The starting design is a 65-residue minibinder that sets two helices against a glycoside hydrolase from Nocardioides. All structures and binding outcomes described here are computed predictions, and none has been measured.

Target sequence: MAQRKRFGNRAVSVARSRAGSAYRYGGTGPRAFDCSGLTQWVYKKLGKRLPRTSDAQAGAVRRVKHPRRGDLVFFHNGGNVYHVGIYAGRHQLWHASRPGTPVQKARIWSNSVFYGRVR

Starting binder sequence: MENLTKEELMQKSSDVVEEIVKTQGKEKTELADKLWEKVEIAKNGGELTVESLKKFYEEFKKILQ

Co-folded model of the target and the binder:
């Protein structure tokens, strides 16, 4: 319980440490990221290996109904995952969204999401 | 434009989106956001072709103009 909460809080802290980093298509850090590159880099810093793409990441995590800080947030269209970020609590996420926008915390803007927990 | 790969077209579109976000107002930035989301959906859905990417790229350029 306490160890799981601390791990999730560490994931959020590592994601926050990248605030202001540029978005770059294909970016995997440490200075520029795309959406799944950010999540992959964050979890790599915590000793966890995630696949490169958001779709593959969705298949590599345990689905959870109620997200906790540090869980992955997957955005989908008809079940096709197209975006991923790190749940920051209070219906917010850290993500690398698009070119010209830095890594930042934002509100989860869609109802077409599901959550996964990195093992 | 001829002989460009999907990767090259993605990068060209990414560069235009960055230019829109950095130089244009809220209305054009929101258009670019919606269009970029469509590109990402098509890419992950396996529907992205060189032809569709060329069309996306031209649409981004129109927003910038």
């Amino acid at each position: 319980m306490a160890q799981r909460k601390r791990f999730g809080n560490r994931a959020v802290s590592v994601a926050r440490s990248r605030a202001g980093s540029a978005y770059r298509y294909g970016g995997t850090g440490p200075r520029a990221f795309d959406c799944s590159g950010l999540t992959q880099w964050v979890y790599k810093k915590l000793g966890k290996r995630l696949p490169r793409t958001s779709d593959a990441q969705a298949g590599a995590v345990r689905r959870v109904k109620h997200p906790r800080r540090g869980d992955l947030v997957f955005f989908h269209n008809g079940g096709n995952v197209y975006h991923v970020g790190i749940y920051a609590g209070r219906h917010q996420l850290w993500h690398a969204s698009r070119p010209g926008t830095p890594v930042q915390k934002a509100r989860i803007w869609s109802n077409s999401v599901f959550y996964g927990r990195v093992r | 434009m001829e002989n460009l790969t999907k990767e090259e077209l993605m990068q060209k579109s990414s560069d235009v989106v960055e230019e829109i976000v950095k130089t244009q107002g809220k209305e054009k930035t929101e258009l670019a956001d919606k269009l970029w989301e469509k590109v990402e959906i098509a890419k992950n859905g396996g529907e992205l072709t060189v032809e569709s990417l060329k069309k996306f790229y031209e649409e981004f350029k129109k927003i910038l103009q």

On the binder's first helix, E7 and M10 meet target Y25, while V17, E18 and V21 cover the target loop at P99 and G100. On the second, D33 pairs with target R98, and W36 rests against target Y23, R98 and P99. Further along, binder E37, E40, I41 and N44 gather around Y82 on a target strand, and binder K43 lies against target Y25. Each mutant is compared with the reference, the best design so far, which at first is this one.

Q: Binder E37 hydrogen-bonds to target Y82, while binder N44 bonds to target S54 and the V81 backbone and touches V81 and Y82. What do E37→N and N44→Y do together?

A: The pair is expected to hurt, and the mutant cannot be placed reliably on the target. A shorter side chain at 37 and a bulky ring at 44 may disrupt those hydrogen bonds, but neither substitution can be blamed individually.

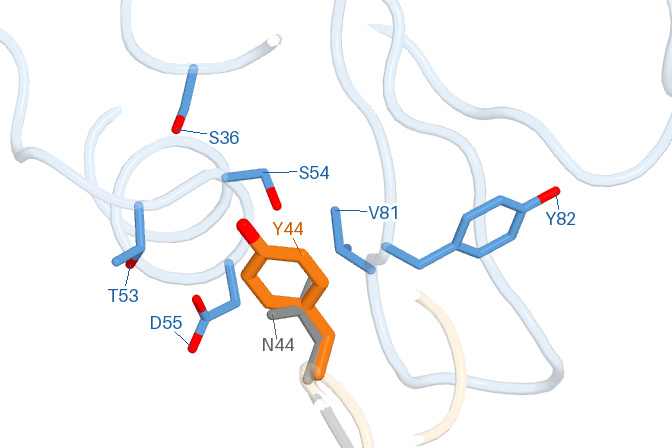
N44→Y near target S54, V81 and Y82, with the old side chain gray, the new one orange and target residues blue. Dashes in these pictures mark polar contacts in a single prediction; some don't hold up in repeat predictions, and the text doesn't count them.

Q: Binder D33 lies against target R98 and forms a salt bridge with it. How does D33→F fare?

A: The modelled interface improves greatly, and this mutant becomes the reference. F33 still lies against R98, while binder E18 loses contact with target G100. A flat aromatic ring can stack on arginine's positively charged end, which plausibly offers more here than the salt bridge does.

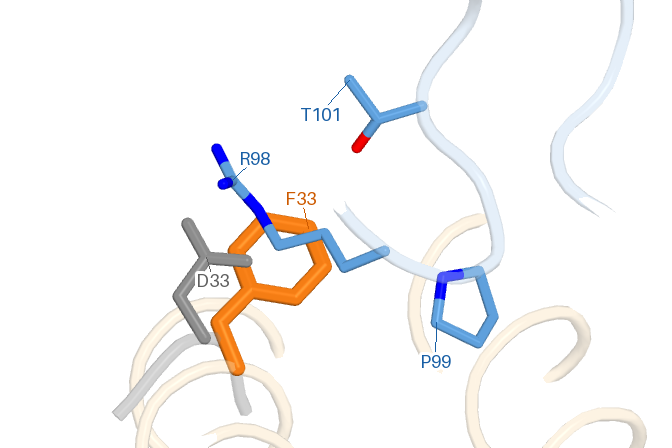
D33→F beside target R98, P99 and T101.

Q: Binder K43, on the second helix, leans on target Y25. What follows from K43→Y?

A: The modelled interaction gets weaker. Y43 only grazes Y25, binder E7 loses its hydrogen bond and packing there, and binder E40 loses its bond to target Y23. The rigid ring may fit this spot less well than a flexible lysine.

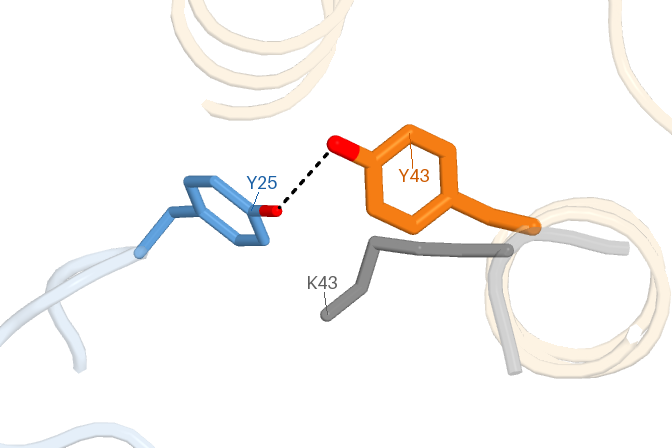
K43→Y beside target Y25.

Q: In the reference, binder S14 on the first helix touches target P99. Does S14→A make a difference?

A: Predicted binding is about the same, so the substitution is not adopted here. Alanine touches P99 too, suggesting that the serine hydroxyl adds little.

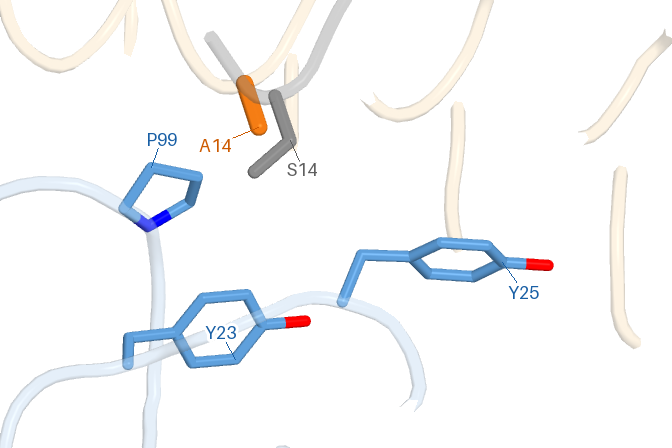
S14→A with target Y23, Y25 and P99.

Q: One turn along, binder E18 also rests on target P99. What happens with E18→T?

A: The modelled interface is about as good as before, and the reference stands. T18 contacts target G100 instead, and binder Q11 gains a hydrogen bond to the backbone of target Y25. Position 18 appears not to need its negative charge.

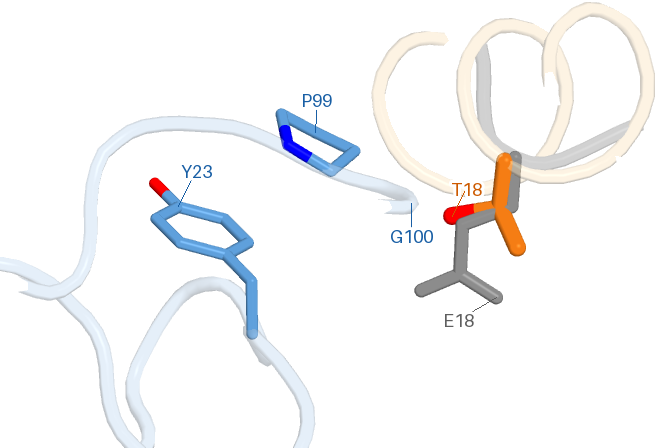
E18→T with target Y23, P99 and G100.

Q: Binder V17 sits against the ring of target P99. What is the effect of V17→F?

A: The mutant is expected to be a much weaker binder, and no dependable bound arrangement emerges. Valine probably fills the available space, so a phenyl ring would push the first helix off the loop.

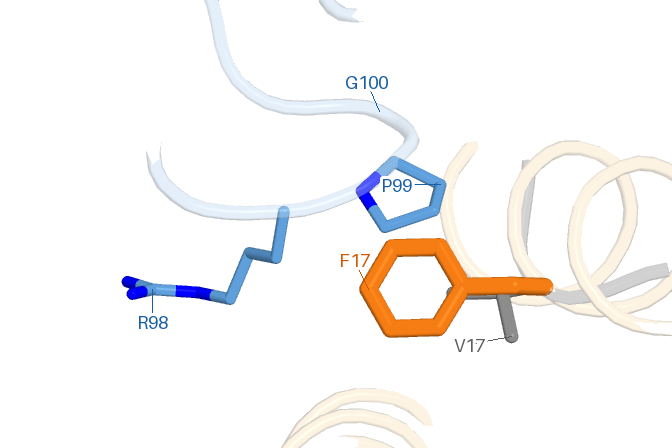
V17→F laid onto the earlier design's pose, with target R98, P99 and G100.

Q: Binder S14 is another neighbour of target P99. How does S14→F turn out?

A: It is expected to hurt badly, leaving the binder's placement uncertain. Since serine and alanine both suit this position, the likely problem is size: there seems to be room only for a small side chain.

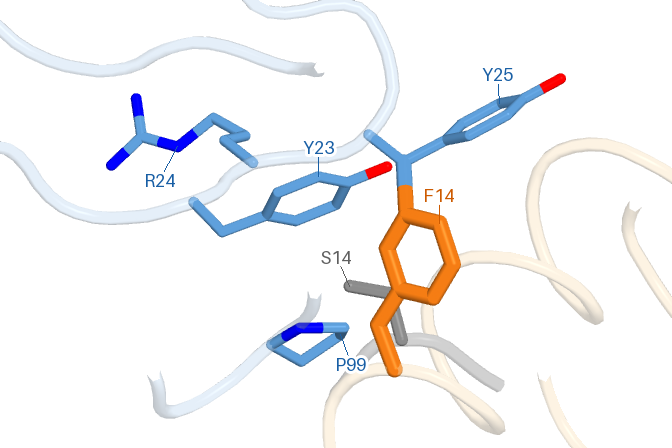
S14→F among target Y23, R24, Y25 and P99.

Q: What does K43→P do, replacing the binder lysine that lies along target Y25?

A: The modelled interface deteriorates sharply. P43 keeps no consistent contact with the target, binder E7 loses its hydrogen bond to Y25, and binder E37 lets go of target Y82. Proline lacks the backbone hydrogen used in helical bonding, so it may distort the second helix as well as remove a contact.

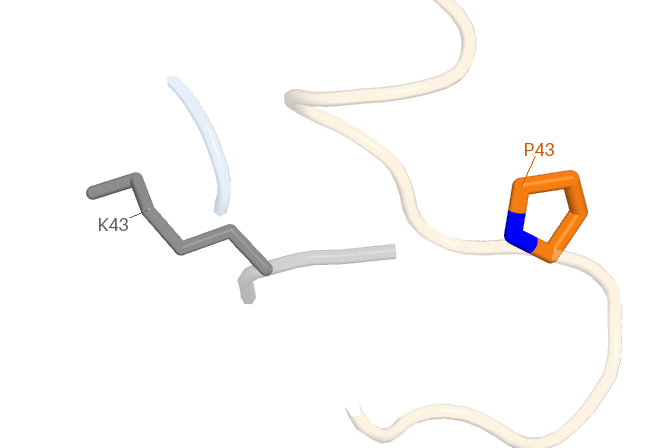
K43→P, with the old binder laid onto the new pose and no target residue near enough to draw.

Q: Binder S14 touches target P99, and binder E40 hydrogen-bonds to target Y23. What comes of combining S14→A with E40→M?

A: The modelled interaction gets stronger, and both substitutions join F33 in the reference. A14 stays on P99, M40 only brushes target Y82, and binder N44 stops packing against target V81. These contacts do not explain the gain. Because S14→A alone changes little, E40→M or the combination is probably responsible, perhaps by sparing a charged group the cost of shedding water near the target's tyrosines.

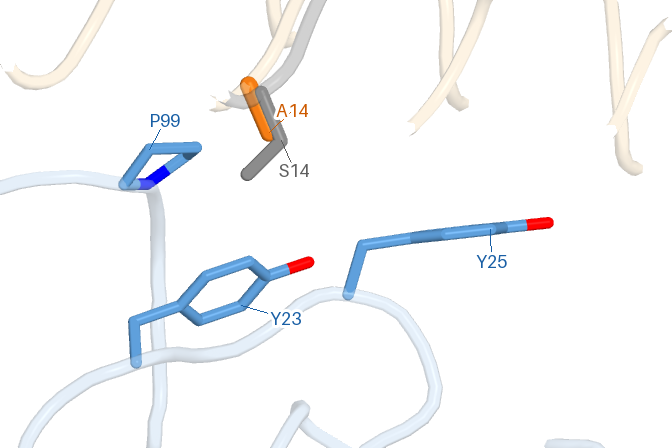
S14→A, one substitution of the pair, with target Y23, Y25 and P99.

Q: Binder F33 lies against target R98. What happens when F33→Y adds a hydroxyl to the ring?

A: The mutant is expected to be a weaker binder. Y33 keeps the R98 contact and adds a hydrogen bond to target T101, while binder E18 gains a salt bridge to target R24. The new bonds may fail to repay the cost of taking polar groups out of water, though the contacts alone give no explanation.

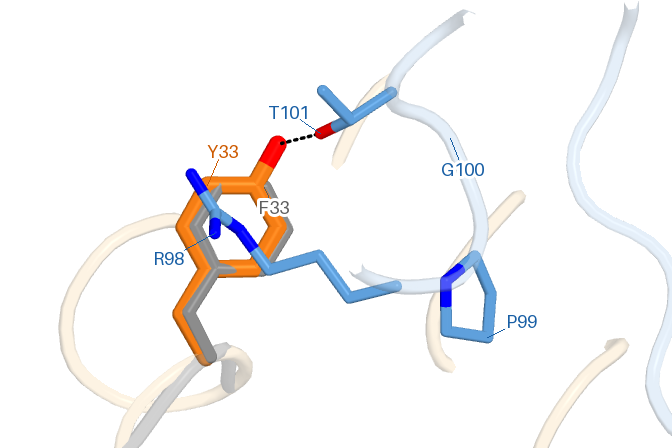
F33→Y with target R98, P99, G100 and T101.

Q: F33→D exchanges the binder's ring on target R98 for the original aspartate. How does that compare with the reference?

A: The modelled interface deteriorates. The salt bridge to R98 returns and binder E18 picks up target P99, but these apparently do not make up for the ring. The preference for phenylalanine thus holds with A14 and M40 present.

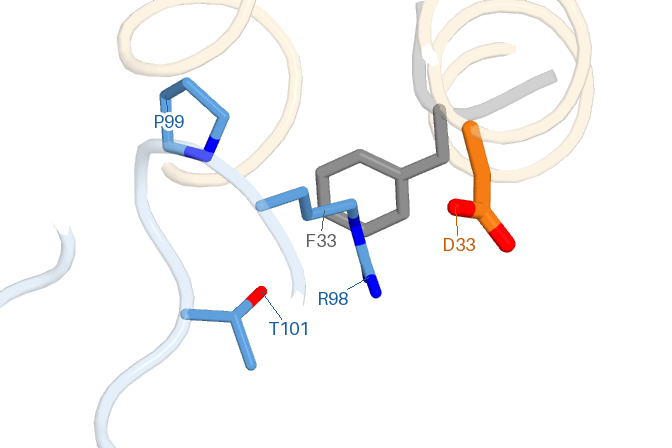
F33→D next to target R98, P99 and T101.

Q: Binder I41 nestles against target N77 and Y82. Does the switch to its isomer, I41→L, matter?

A: It is expected to hurt. L41 touches the same residues, so the contacts leave the reason open. Isoleucine branches closer to the backbone, and that shape may match the surface of these strands better.

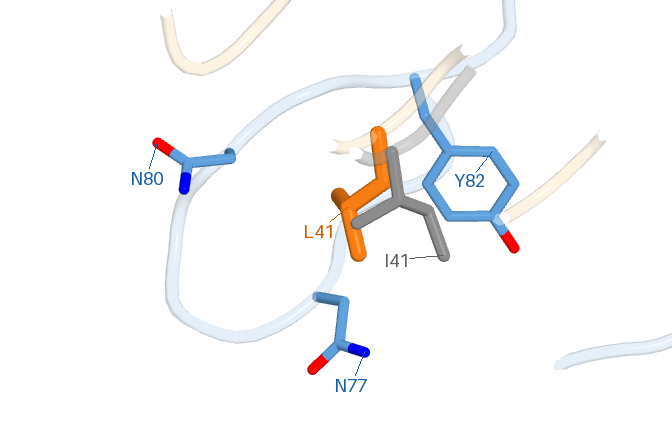
I41→L facing target N77, N80 and Y82.

Q: Binder E7 now only skims target Y25, while binder I41 sits on target N77 and Y82. What about E7→T with I41→T?

A: The modelled interaction gets weaker. T7 remains marginal at Y25, and T41 makes only glancing contact with target N77, N80 and Y82. Binder W36 gains contact with Y25, while binder N44 loses it with Y82. Poorer packing by the smaller, more polar residue at 41 is a reasonable guess, although neither substitution is tested alone.

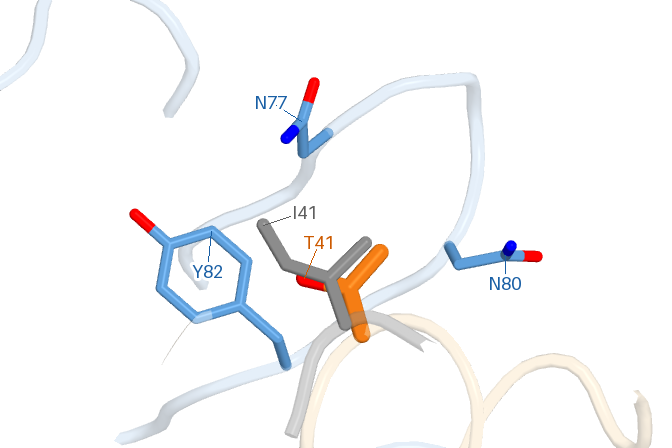
I41→T facing target N77, N80 and Y82.

Q: Binder M10 rests on target Y25, and binder F33 on target R98. How do M10→R and F33→L fare together?

A: The mutant is expected to be a far weaker binder, and its position on the target is unresolved. It puts a charge at a nonpolar contact and removes an aromatic ring, and this mutant alone cannot separate those effects.

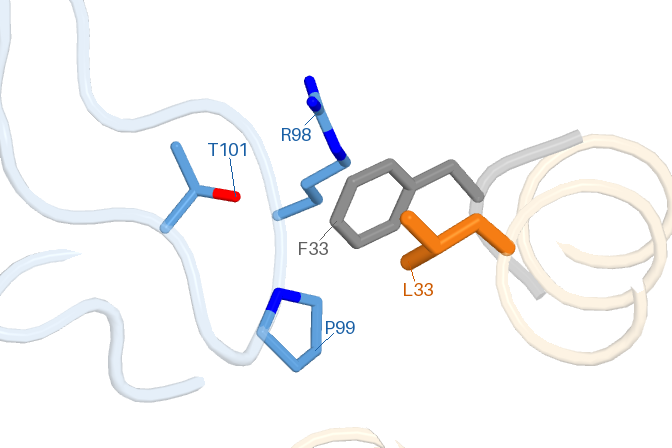
F33→L, one substitution of the pair, near target R98, P99 and T101.

Q: What results from F33→K, which puts lysine where the binder's ring meets target R98?

A: The substitution is expected to hurt. K33 still lies against R98, but brings a positive charge close to another. Repulsion and the missing ring probably outweigh the contacts gained by binder E18 with target P99 and by binder N44 with target V81.

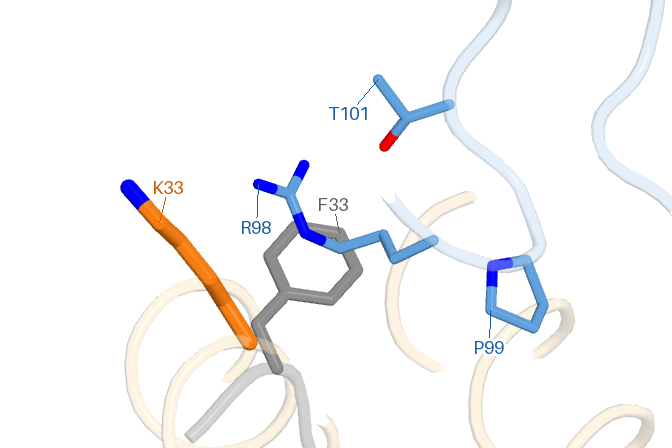
F33→K near target R98, P99 and T101.

Q: Binder K43 still contacts target Y25. What does K43→P do now that the reference carries A14 and M40?

A: The modelled interaction again gets much weaker. P43 finds no lasting partner, and this time binder N44 loses contact with target Y82. A large penalty in both backgrounds fits the idea that proline disturbs the helix.

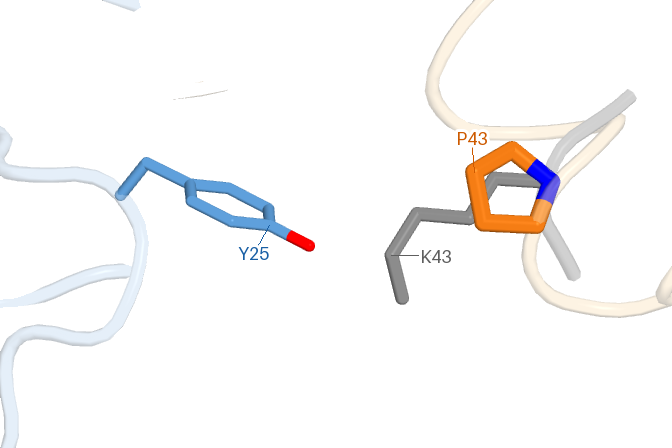
K43→P with target Y25.

Q: What does F33→L do by itself, changing only the binder residue that lies on target R98?

A: The modelled interface deteriorates severely. L33 still touches R98 and binder E18 gains target P99, but binder N44 loses its bond to the backbone of target V81. This substitution could therefore account for the earlier result with M10→R. Nonpolar character is evidently not enough, which points to the flat ring, though why leucine fares worse than charged residues is unclear.

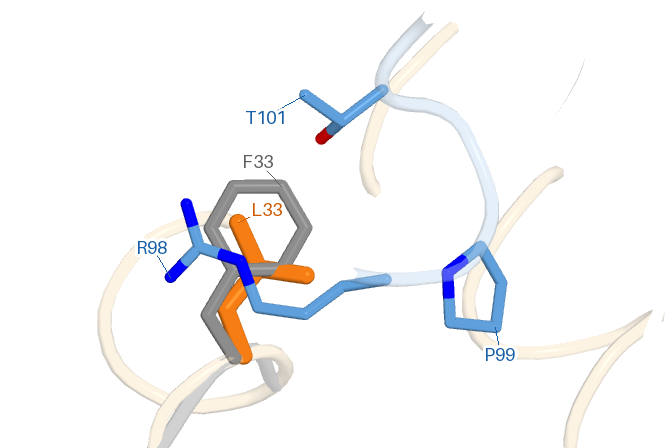
F33→L with target R98, P99 and T101.

Q: Binder E18 touches target G100, while binder N44 hydrogen-bonds to target S54 and the V81 backbone and touches Y82. What is the effect of E18→A with N44→T?

A: Predicted binding is essentially unchanged, and the reference stays. A18 contacts target P99, and T44 sits against V81 and Y82 without the asparagine's hydrogen bonds. Packing may stand in for those bonds, or the two substitutions may offset each other.

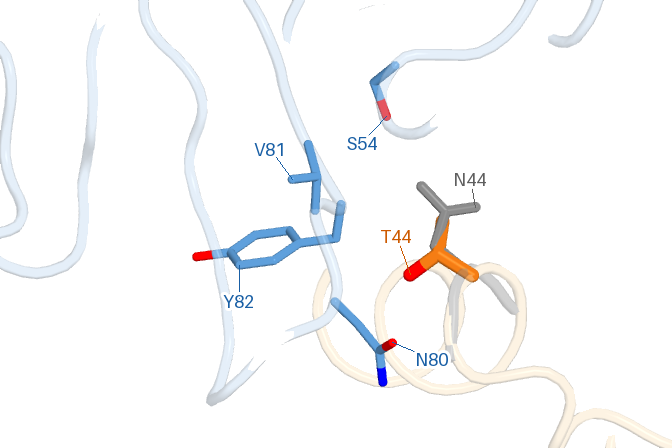
N44→T among target S54, N80, V81 and Y82.

The best design overall carries S14→A, D33→F and E40→M. It is expected to be a much stronger binder than the starting design, and its interface is predicted with confidence.

Final binder sequence: MENLTKEELMQKSADVVEEIVKTQGKEKTELAFKLWEKVMIAKNGGELTVESLKKFYEEFKKILQ

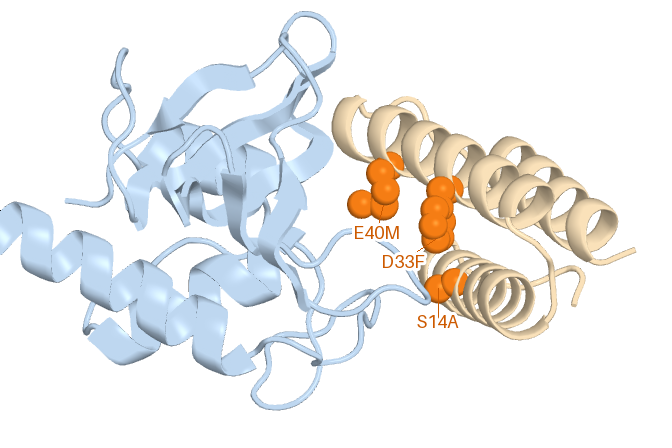
The whole final complex, with the target pale blue, the binder pale orange and the side chains that differ from the start as orange spheres.

Against this target, the predictions favor a close, largely nonpolar fit around the loop from R98 to G100. Binder position 33 does best with phenylalanine against target R98, ahead of tyrosine, aspartate, lysine and especially leucine. Binder W36 and V21 also cover this loop, though neither is varied. Facing target P99, the binder does well with a small residue at 14 and valine at 17, while position 18 is more forgiving.

Around target Y82, the predictions favor isoleucine at binder position 41 and methionine at 40, the latter tested only alongside A14. Binder E37 and N44 supply hydrogen bonds, although threonine at 44 is tolerated together with A18. Binder M10 and K43 lay long, flexible side chains against target Y25. The changes to avoid are bulky rings at 14 and 17, tyrosine or especially proline at 43, the pairing of N37 with Y44, and trading the phenylalanine at 33 for an extra hydrogen bond or salt bridge.